Scientist: The target is an NADP-dependent oxidoreductase domain-containing protein from Penicillium, possibly just one domain of it.

Target sequence: MMKYVQLGTSGLRIAPVGVGCMSFGNPEGRFKWAIPEEEALPILNHCYDSGLNFYDTANAYSNGQSEEILGKAIKKYGWRRENIVIATKLWAPVGRDLEEPLAMNEEQRDNSGYLNQYGLSRKHTFDSIDASLKRLDLPYVDLLQIHRFDPQHQ

Starting minibinder: MLEAIKDIVKALGNQKKAKVAGVSIDKDGDLYVLSFKNKDGRIIISFFSPDKDLLDAAVKEELEERLKQ

Folding the sequences together gives this model.
Amino acid sequence: MMKYVQLGTSGLRIAPVGVGCMSFGNPEGRFKWAIPEEEALPILNHCYDSGLNFYDTANAYSNGQSEEILGKAIKKYGWRRENIVIATKLWAPVGRDLEEPLAMNEEQRDNSGYLNQYGLSRKHTFDSIDASLKRLDLPYVDLLQIHRFDPQHQ
Amino acid sequence: MLEAIKDIVKALGNQKKAKVAGVSIDKDGDLYVLSFKNKDGRIIISFFSPDKDLLDAAVKEELEERLKQ
């Protein structure tokens, strides 16, 4: 029997252990380490069936594929949205395809099609949330975080 | 909680590429991150908690199982 706890002082009830989604994505391109969708979906559903309800992803993980895979699990297995807590993160640009370079300085970002697509400006924050909601196929997320770690591989 | 993690790891053993061959705990700020890895060293799934003891029990059990081999 799972004992749920409060997430800080938020009132949200979560399992005491969260599920990290950094590993999920398409291994065909730059993300050779990624666990592809067909393997990830049953793993995620085992987590849900075991009573884990706190799922943490980020828009940068596998250039958005981690968010897409999590959203597909929710829909495919009919997870109850009201029972789960979905967290994502933003800061970095989200690469446009599987081969897009991950490591860029500010000047490189500005001059390679990522102008205004990183950092914490209101514009980028709103654009990132909208894109994340589309990838997750959700009308809202429960927690939005600043992604300060460079996931180098995700 | 330990039973939930153990059940997930056991279920992974039924998947060709998801069979666990390694486990590690890393610290990331105030959180501990437990990672289960396949034989190629790829992270299959990660779990996180501020409660290290909760994650330590899973590591200890996985290491004990590996030592029986």
């Amino acid at each position: 029997m799972m004992k749920y706890v409060q997430l800080g002082t938020s009132g949200l009830r979560i399992a005491p252990v969260g599920v990290g989604c950094m590993s999920f994505g398409n291994p065909e391109g730059r993300f050779k380490w990624a666990i592809p969708e067909e393997e990830a979906l049953p793993i995620l559903n085992h987590c849900y069936d075991s009573g884990l309800n706190f799922y943490d992803t980020a828009n940068a993980y596998s250039n958005g594929q981690s968010e897409e895979i999590l959203g597909k699990a929710i829909k495919k297995y009919g997870w109850r949205r009201e029972n789960i807590v979905i967290a994502t993160k933003l800061w970095a640009p989200v690469g446009r395809d599987l081969e897009e370079p991950l490591a860029m300085n500010e000047e490189q970002r500005d001059n390679s099609g990522y102008l205004n697509q990183y950092g914490l400006s209101r514009k980028h924050t709103f654009d990132s949330i909208d894109a994340s909601l589309k990838r997750l196929d959700l009308p809202y997320v429960d927690l939005l975080q600043i992604h300060r770690f460079d996931p180098q591989h995700q | 909680m330990l039973e939930a993690i153990k059940d997930i790891v056991k279920a992974l053993g039924n998947q060709k590429k998801a069979k666990v061959a390694g486990v590690s705990i890393d610290k990331d700020g105030d959180l501990y991150v437990l990672s289960f890895k396949n034989k190629d060293g790829r992270i299959i799934i990660s779990f996180f908690s501020p409660d290290k003891d909760l994650l330590d029990a899973a590591v200890k059990e996985e290491l004990e199982e590996r030592l029986k081999q």

Colleague: All structures and binding outcomes here are computed predictions, with nothing measured at the bench.

Scientist: What happens if the binder's isoleucine 45 goes to valine and serine 46 to threonine?

Colleague: The pair is predicted to be tolerated, and the baseline stays. Both sit in the binder's third strand. The shorter Val45 still reaches target Ile43 but loses Val19 and Phe24. Thr46 keeps the backbone hydrogen bond with target Gly20 and adds another.

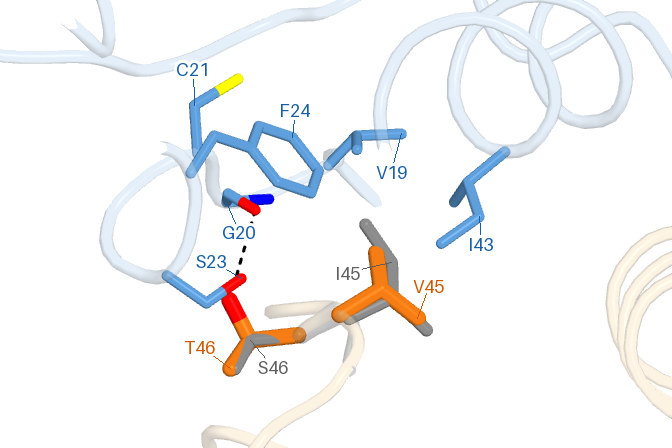
Isoleucine 45 to valine and serine 46 to threonine near target Val19, Gly20, Phe24 and Ile43, with old side chains gray, new ones orange and target residues blue. These views use one predicted model apiece and draw its polar contacts as dashes; the text goes by what most predictions agree on, which may be fewer bonds.

Scientist: And methionine 1 to leucine with phenylalanine 48 to lysine?

Colleague: That is predicted to be severely damaging, leaving no reliable binding arrangement. In the baseline, the binder's terminal Met1 rests against target Met2, Pro16, Val17 and Leu52, while Phe48, in the third strand, covers target Gly18, Val19, Gly20, Phe54 and Asp56. Burying a charge on that largely nonpolar patch could be costly, though either substitution may contribute.

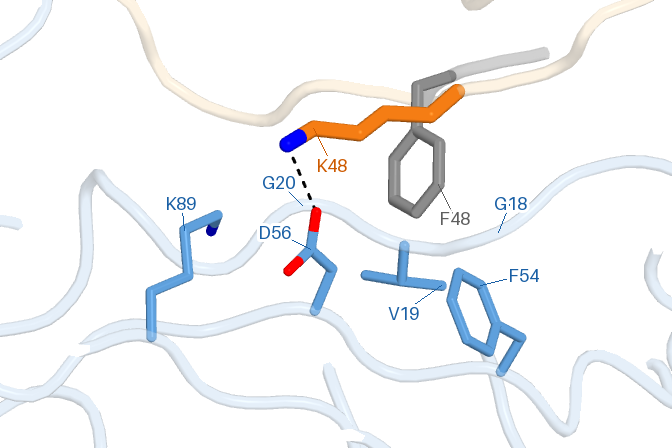
Phenylalanine 48 to lysine, with target Val19, Phe54, Asp56 and Lys89.

Scientist: How about leucine 54 to glutamate, in the binder's second helix?

Colleague: Little change is expected, so it isn't kept. Leucine touches target Pro16 and Val17, and glutamate retains only Pro16. The position is probably exposed enough for the charge to stay in water.

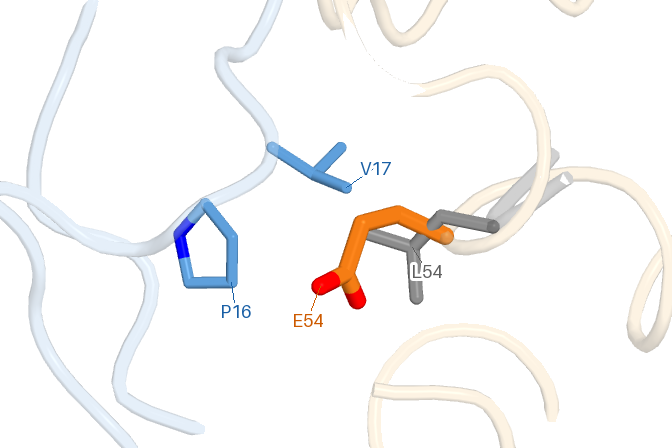
Leucine 54 to glutamate beside target Pro16 and Val17.

Scientist: Suppose isoleucine 8 goes to leucine and serine 49 to leucine.

Colleague: This mutant is predicted to destabilize the complex greatly, and it cannot be placed with confidence. Ile8, in the binder's first helix, normally lies against target His46, Cys47 and Ser50. Ser49, in the third strand, hydrogen-bonds to the backbone of target Pro16. Leucine lacks that hydroxyl and needs more room, but altered branching at position 8 might matter too.

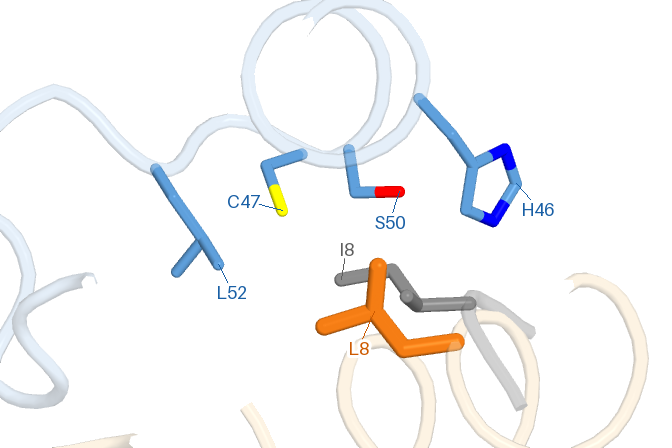
Isoleucine 8 to leucine near target His46, Cys47, Ser50 and Leu52.

Scientist: What about phenylalanine 47 to glutamine plus phenylalanine 48 to histidine?

Colleague: Expect that to hurt badly, with no dependable model of the complex. The binder's Phe47 ordinarily nestles against target Val17, Val19 and Leu52. Making it and its neighbor polar presumably sacrifices much of the strand's hydrophobic contact.

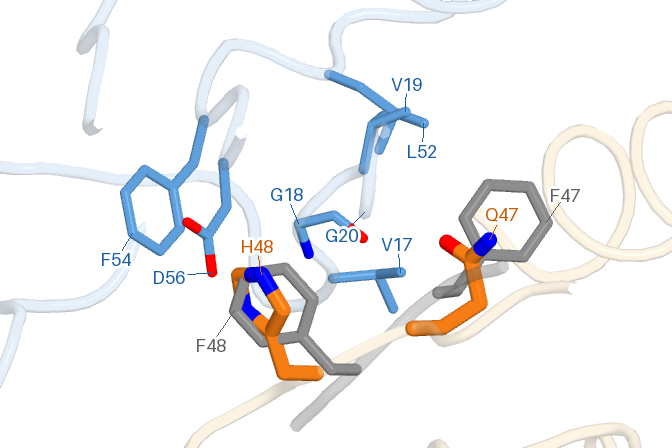
Phenylalanine 47 to glutamine and phenylalanine 48 to histidine, with target Val17, Val19, Leu52 and Phe54.

Scientist: Take glutamine 15 to histidine and arginine 42 to lysine.

Colleague: Together they are predicted to be damaging. In the loop after the binder's first helix, His15 touches target Glu39 but gives up glutamine's hydrogen bond to its backbone and the contact with Pro42. In the third strand, Lys42 stays against target Trp33 but loses arginine's hydrogen bonds to the Trp33 and Ala34 backbone. Either loss could count.

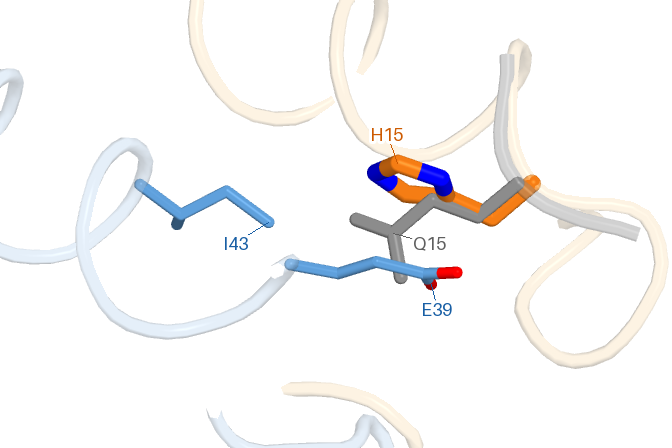
Glutamine 15 to histidine near target Glu39 and Ile43, with the old binder overlaid on the new pose.

Scientist: And aspartate 28 to valine with phenylalanine 48 to asparagine?

Colleague: The combination is expected to hurt. Binder position 28, in the first strand, has no consistent target contact either way. Asn48 keeps the backbone bond with target Gly18 and hydrogen-bonds to Asp56, but no longer covers Val19, Gly20 or Phe54. The polar bond may not repay the lost packing, although Val28 could also affect the fold.

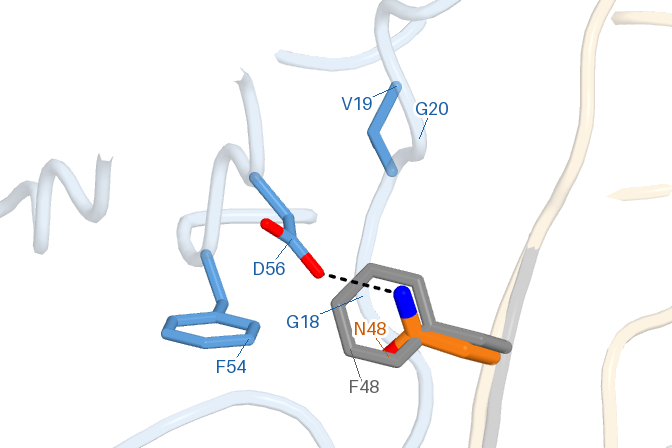
Phenylalanine 48 to asparagine among target Gly18, Val19, Gly20, Phe54 and Asp56.

Scientist: What do alanine 18 to aspartate and isoleucine 43 to alanine do?

Colleague: They are predicted to destabilize the complex. The binder's loop residue Ala18 only grazes target Ile43, and aspartate makes no lasting contact. On the binder's third strand, Ala43 hardly reaches target Ser23, where isoleucine packed. Several other contacts vanish, suggesting a looser fit.

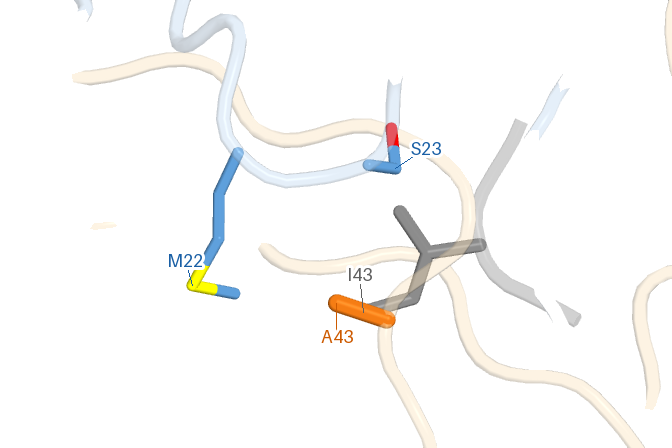
Isoleucine 43 to alanine beside target Met22 and Ser23.

Scientist: How does phenylalanine 48 to leucine fare alone?

Colleague: It is predicted to be advantageous and becomes the baseline. Leu48 keeps the backbone bond with target Gly18 and packs on Val19 and Asp56, covering less than the ring did. Binder Ile5 now meets target Val17 and binder Ile43 meets target Met22, while some other contacts go. Perhaps a smaller hydrophobic residue lets this design settle differently, but the contacts don't clearly explain the gain.

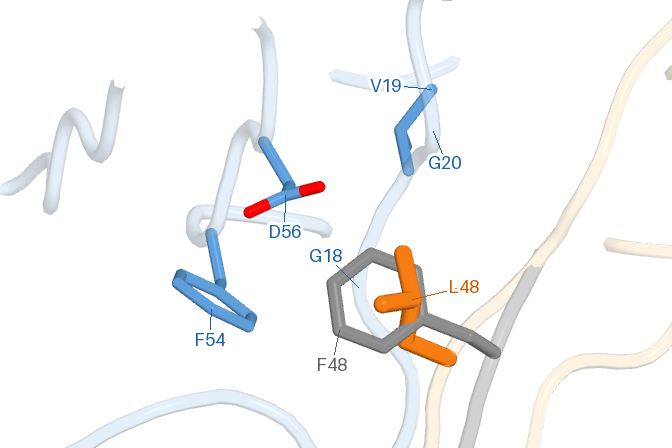
Phenylalanine 48 to leucine, with target Gly18, Val19, Phe54 and Asp56.

Scientist: What about alanine 11 to phenylalanine, in the first helix?

Colleague: The prediction is that it's tolerated, and the baseline stands. Alanine just brushes target Ile43, whereas the ring lies across Pro42, Ile43 and His46. There is room for bulk, but the added contact brings no evident benefit.

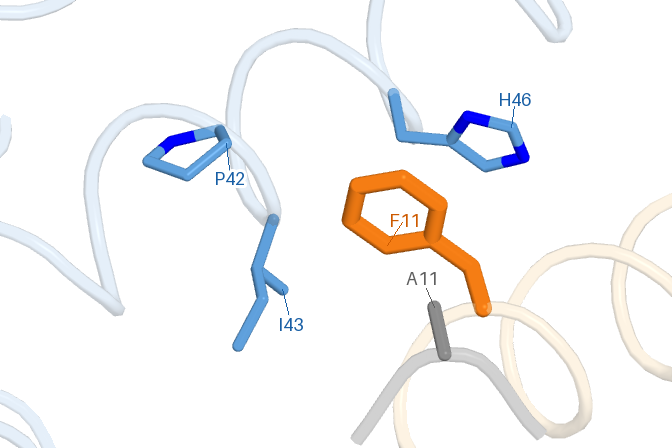
Alanine 11 to phenylalanine against target Pro42, Ile43 and His46.

Scientist: And lysine 16 to proline, with leucine 48 to phenylalanine?

Colleague: That mutant is expected to hurt. Phe48 regains its broad footprint, including target Phe54, but the binder's new contacts from Ile5 and Ile43 disappear. Neither residue at loop position 16 steadily touches the target, though proline could constrain the loop, so the cause may be shared.

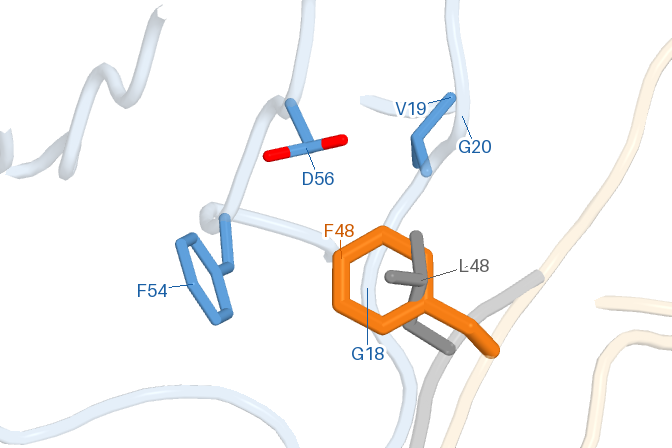
Leucine 48 to phenylalanine near target Gly18, Val19, Gly20, Phe54 and Asp56.

Scientist: Consider aspartate 7 to serine and lysine 17 to arginine.

Colleague: These are predicted to stabilize the complex, and both join the baseline. In the binder's first helix, Ser7 hydrogen-bonds to target His46, which aspartate scarcely reached. In the following loop, lysine only skimmed the target, while Arg17 packs on its Pro27 and Pro36 and forms a salt bridge with Glu39. Either or both could supply the gain.

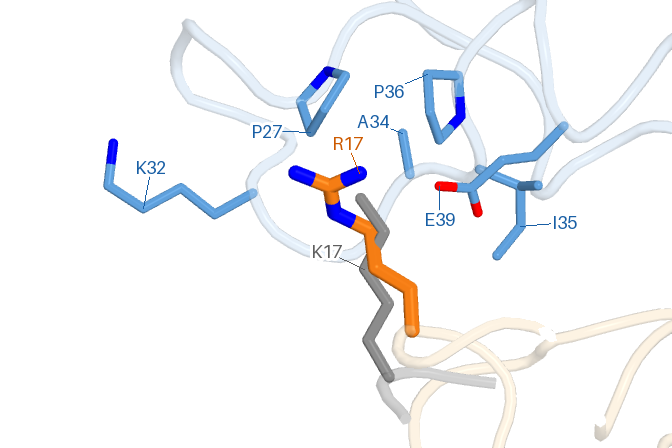
Lysine 17 to arginine near target Pro27, Pro36 and Glu39.

Scientist: Then what about arginine 17 to phenylalanine?

Colleague: It's predicted to be damaging. The ring touches target Pro36 and Glu39 but loses Pro27 and the salt bridge. That suggests this site prefers arginine's reach and polar tip to hydrophobic bulk.

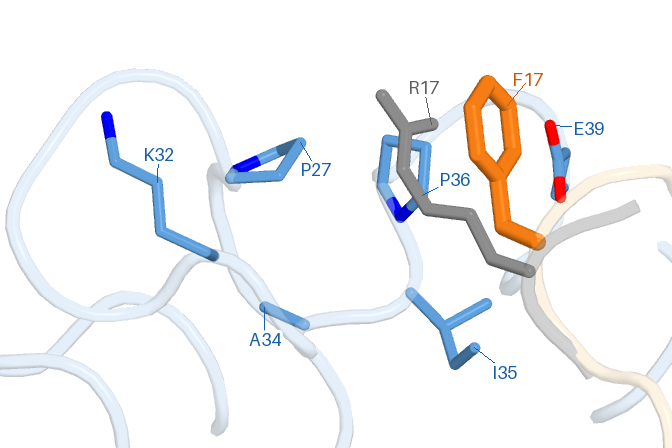
Arginine 17 to phenylalanine, with target Pro27, Pro36 and Glu39.

Scientist: What of glutamine 15 to phenylalanine and arginine 42 to tyrosine?

Colleague: The pair is expected to help and is carried forward. Gln15 touched only target Glu39 in the baseline, whereas Phe15 spreads across Glu39, Pro42 and Ile43. Tyr42 stays against target Trp33, a plausible partner for a ring. Binder Lys16 gains a backbone hydrogen bond to target Glu39, although Arg17 loses its salt bridge. Better nonpolar packing may explain the result, but neither substitution can take sole credit.

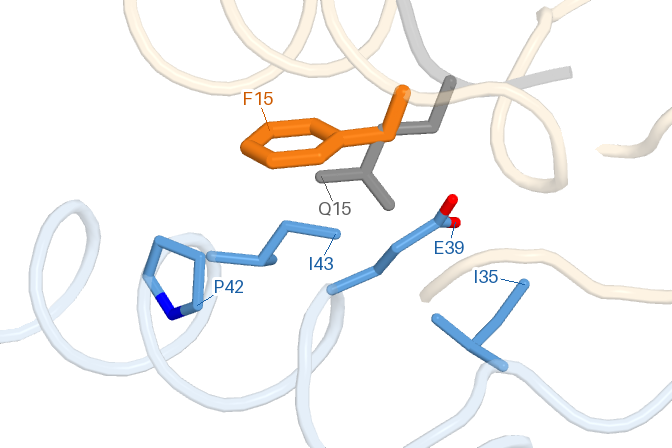
Glutamine 15 to phenylalanine against target Glu39, Pro42 and Ile43.

Scientist: And alanine 11 to threonine?

Colleague: No real change is predicted, so alanine stays. Both residues touch target His46, and the hydroxyl finds no bonding partner on the target.

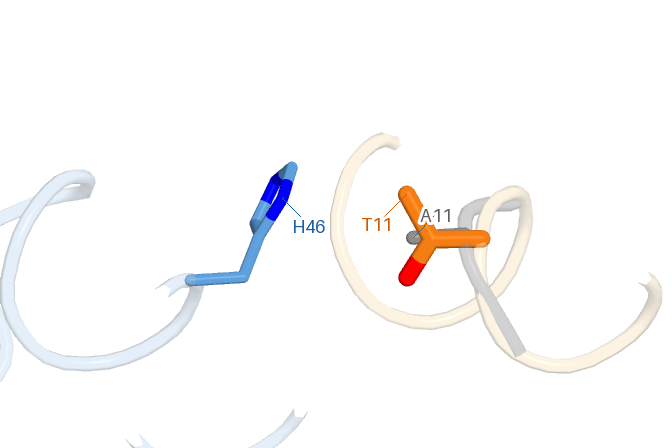
Alanine 11 to threonine beside target His46.

Scientist: How about serine 46 to glycine with leucine 48 to phenylalanine?

Colleague: They are predicted to be tolerated, leaving the baseline as it is. Gly46 preserves the bond with target Gly20, which needs only backbone atoms. Phe48 adds contact with target Val19 and Phe54, to no apparent advantage.

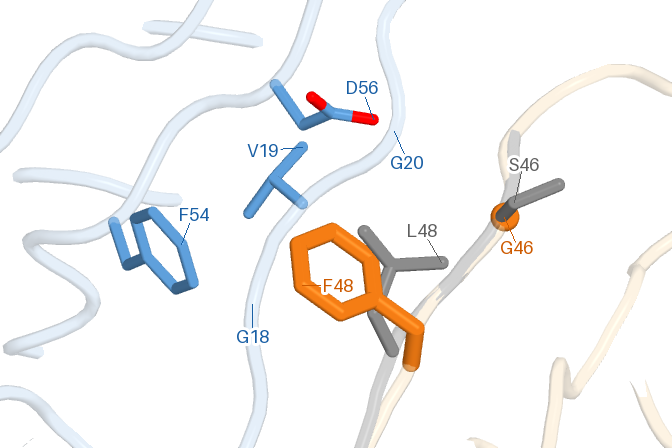
Serine 46 to glycine and leucine 48 to phenylalanine, with target Val19, Gly20 and Phe54.

Scientist: And leucine 48 to phenylalanine by itself?

Colleague: It is expected neither to help nor to hurt, and leucine remains. The ring keeps leucine's contacts with target Gly18, Gly20 and Asp56 and adds Val19. Leucine's earlier advantage therefore seems to depend on the rest of the binder.

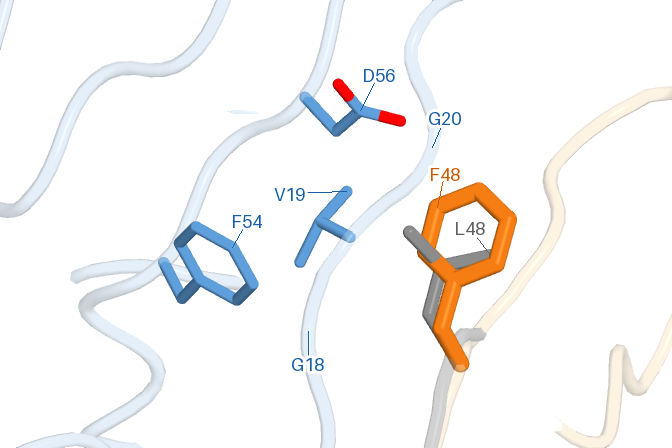
Leucine 48 to phenylalanine among target Gly18, Val19, Gly20 and Asp56.

Scientist: What does serine 46 to threonine do alone?

Colleague: That substitution is predicted to be tolerated but isn't adopted. The backbone bond with target Gly20 persists, and branched threonine generally suits a strand, though binder Leu48 loses touch with that glycine.

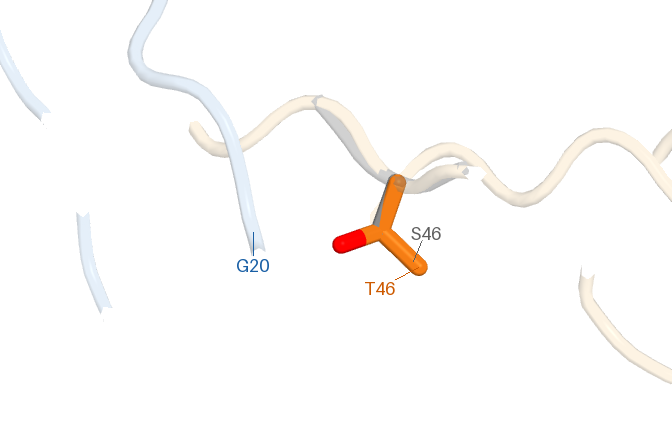
Serine 46 to threonine beside target Gly20.

Scientist: And serine 46 to asparagine?

Colleague: The predicted effect is negligible, so serine stays. Asn46 holds the same backbone bond and also packs on target Gly20. The backbone appears to do the work here.

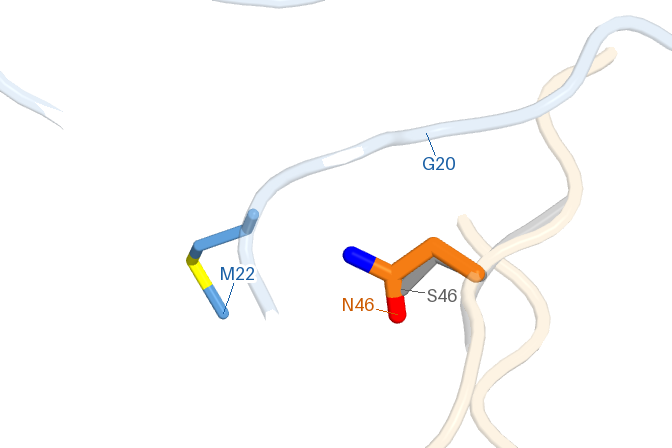
Serine 46 to asparagine near target Gly20 and Met22.

Scientist: Which design comes out best overall?

Colleague: The one carrying Ser7, Phe15, Arg17, Tyr42 and Leu48. It is predicted to bind far better than the start, with a confidently modelled interface.

Final sequence: MLEAIKSIVKALGNFKRAKVAGVSIDKDGDLYVLSFKNKDGYIIISFLSPDKDLLDAAVKEELEERLKQ

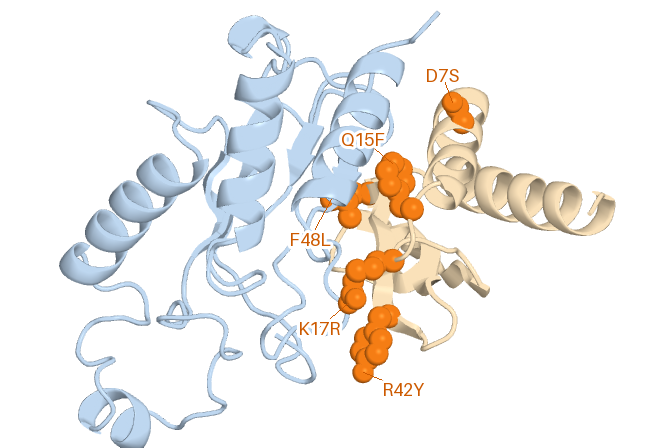
The final complex, with the target pale blue, the binder pale orange and side chains that differ from the start as orange spheres.

Scientist: So what does this target want from a binder?

Colleague: The predictions favor a strand joined by backbone hydrogen bonds from binder positions 44, 46 and 48 to target Ser23, Gly20 and Gly18. Around it they favor hydrophobic side chains: Ile43 against target Met22, Phe47 against target Val17 and Leu52, and leucine or, depending on context, phenylalanine at 48. Binder Ser49 adds a small hydrogen-bonding side chain.

Along the target's helix, the favored design places Ile8 and Leu12 for packing, Ser7 to bond with target His46, and Phe15 over target Pro42 and Ile43. Binder Arg17 reaches target Pro27, Pro36 and Glu39 and bonds to nearby backbone, while Tyr42 meets target Trp33. Binder positions 11, 46 and 54 accept the alternatives tried.

The predictions argue against phenylalanine at 17. They also caution against polar or charged residues at 47 and 48, trimming 43 to alanine, and leucines at 8 and 49, though those changes were only seen in pairs.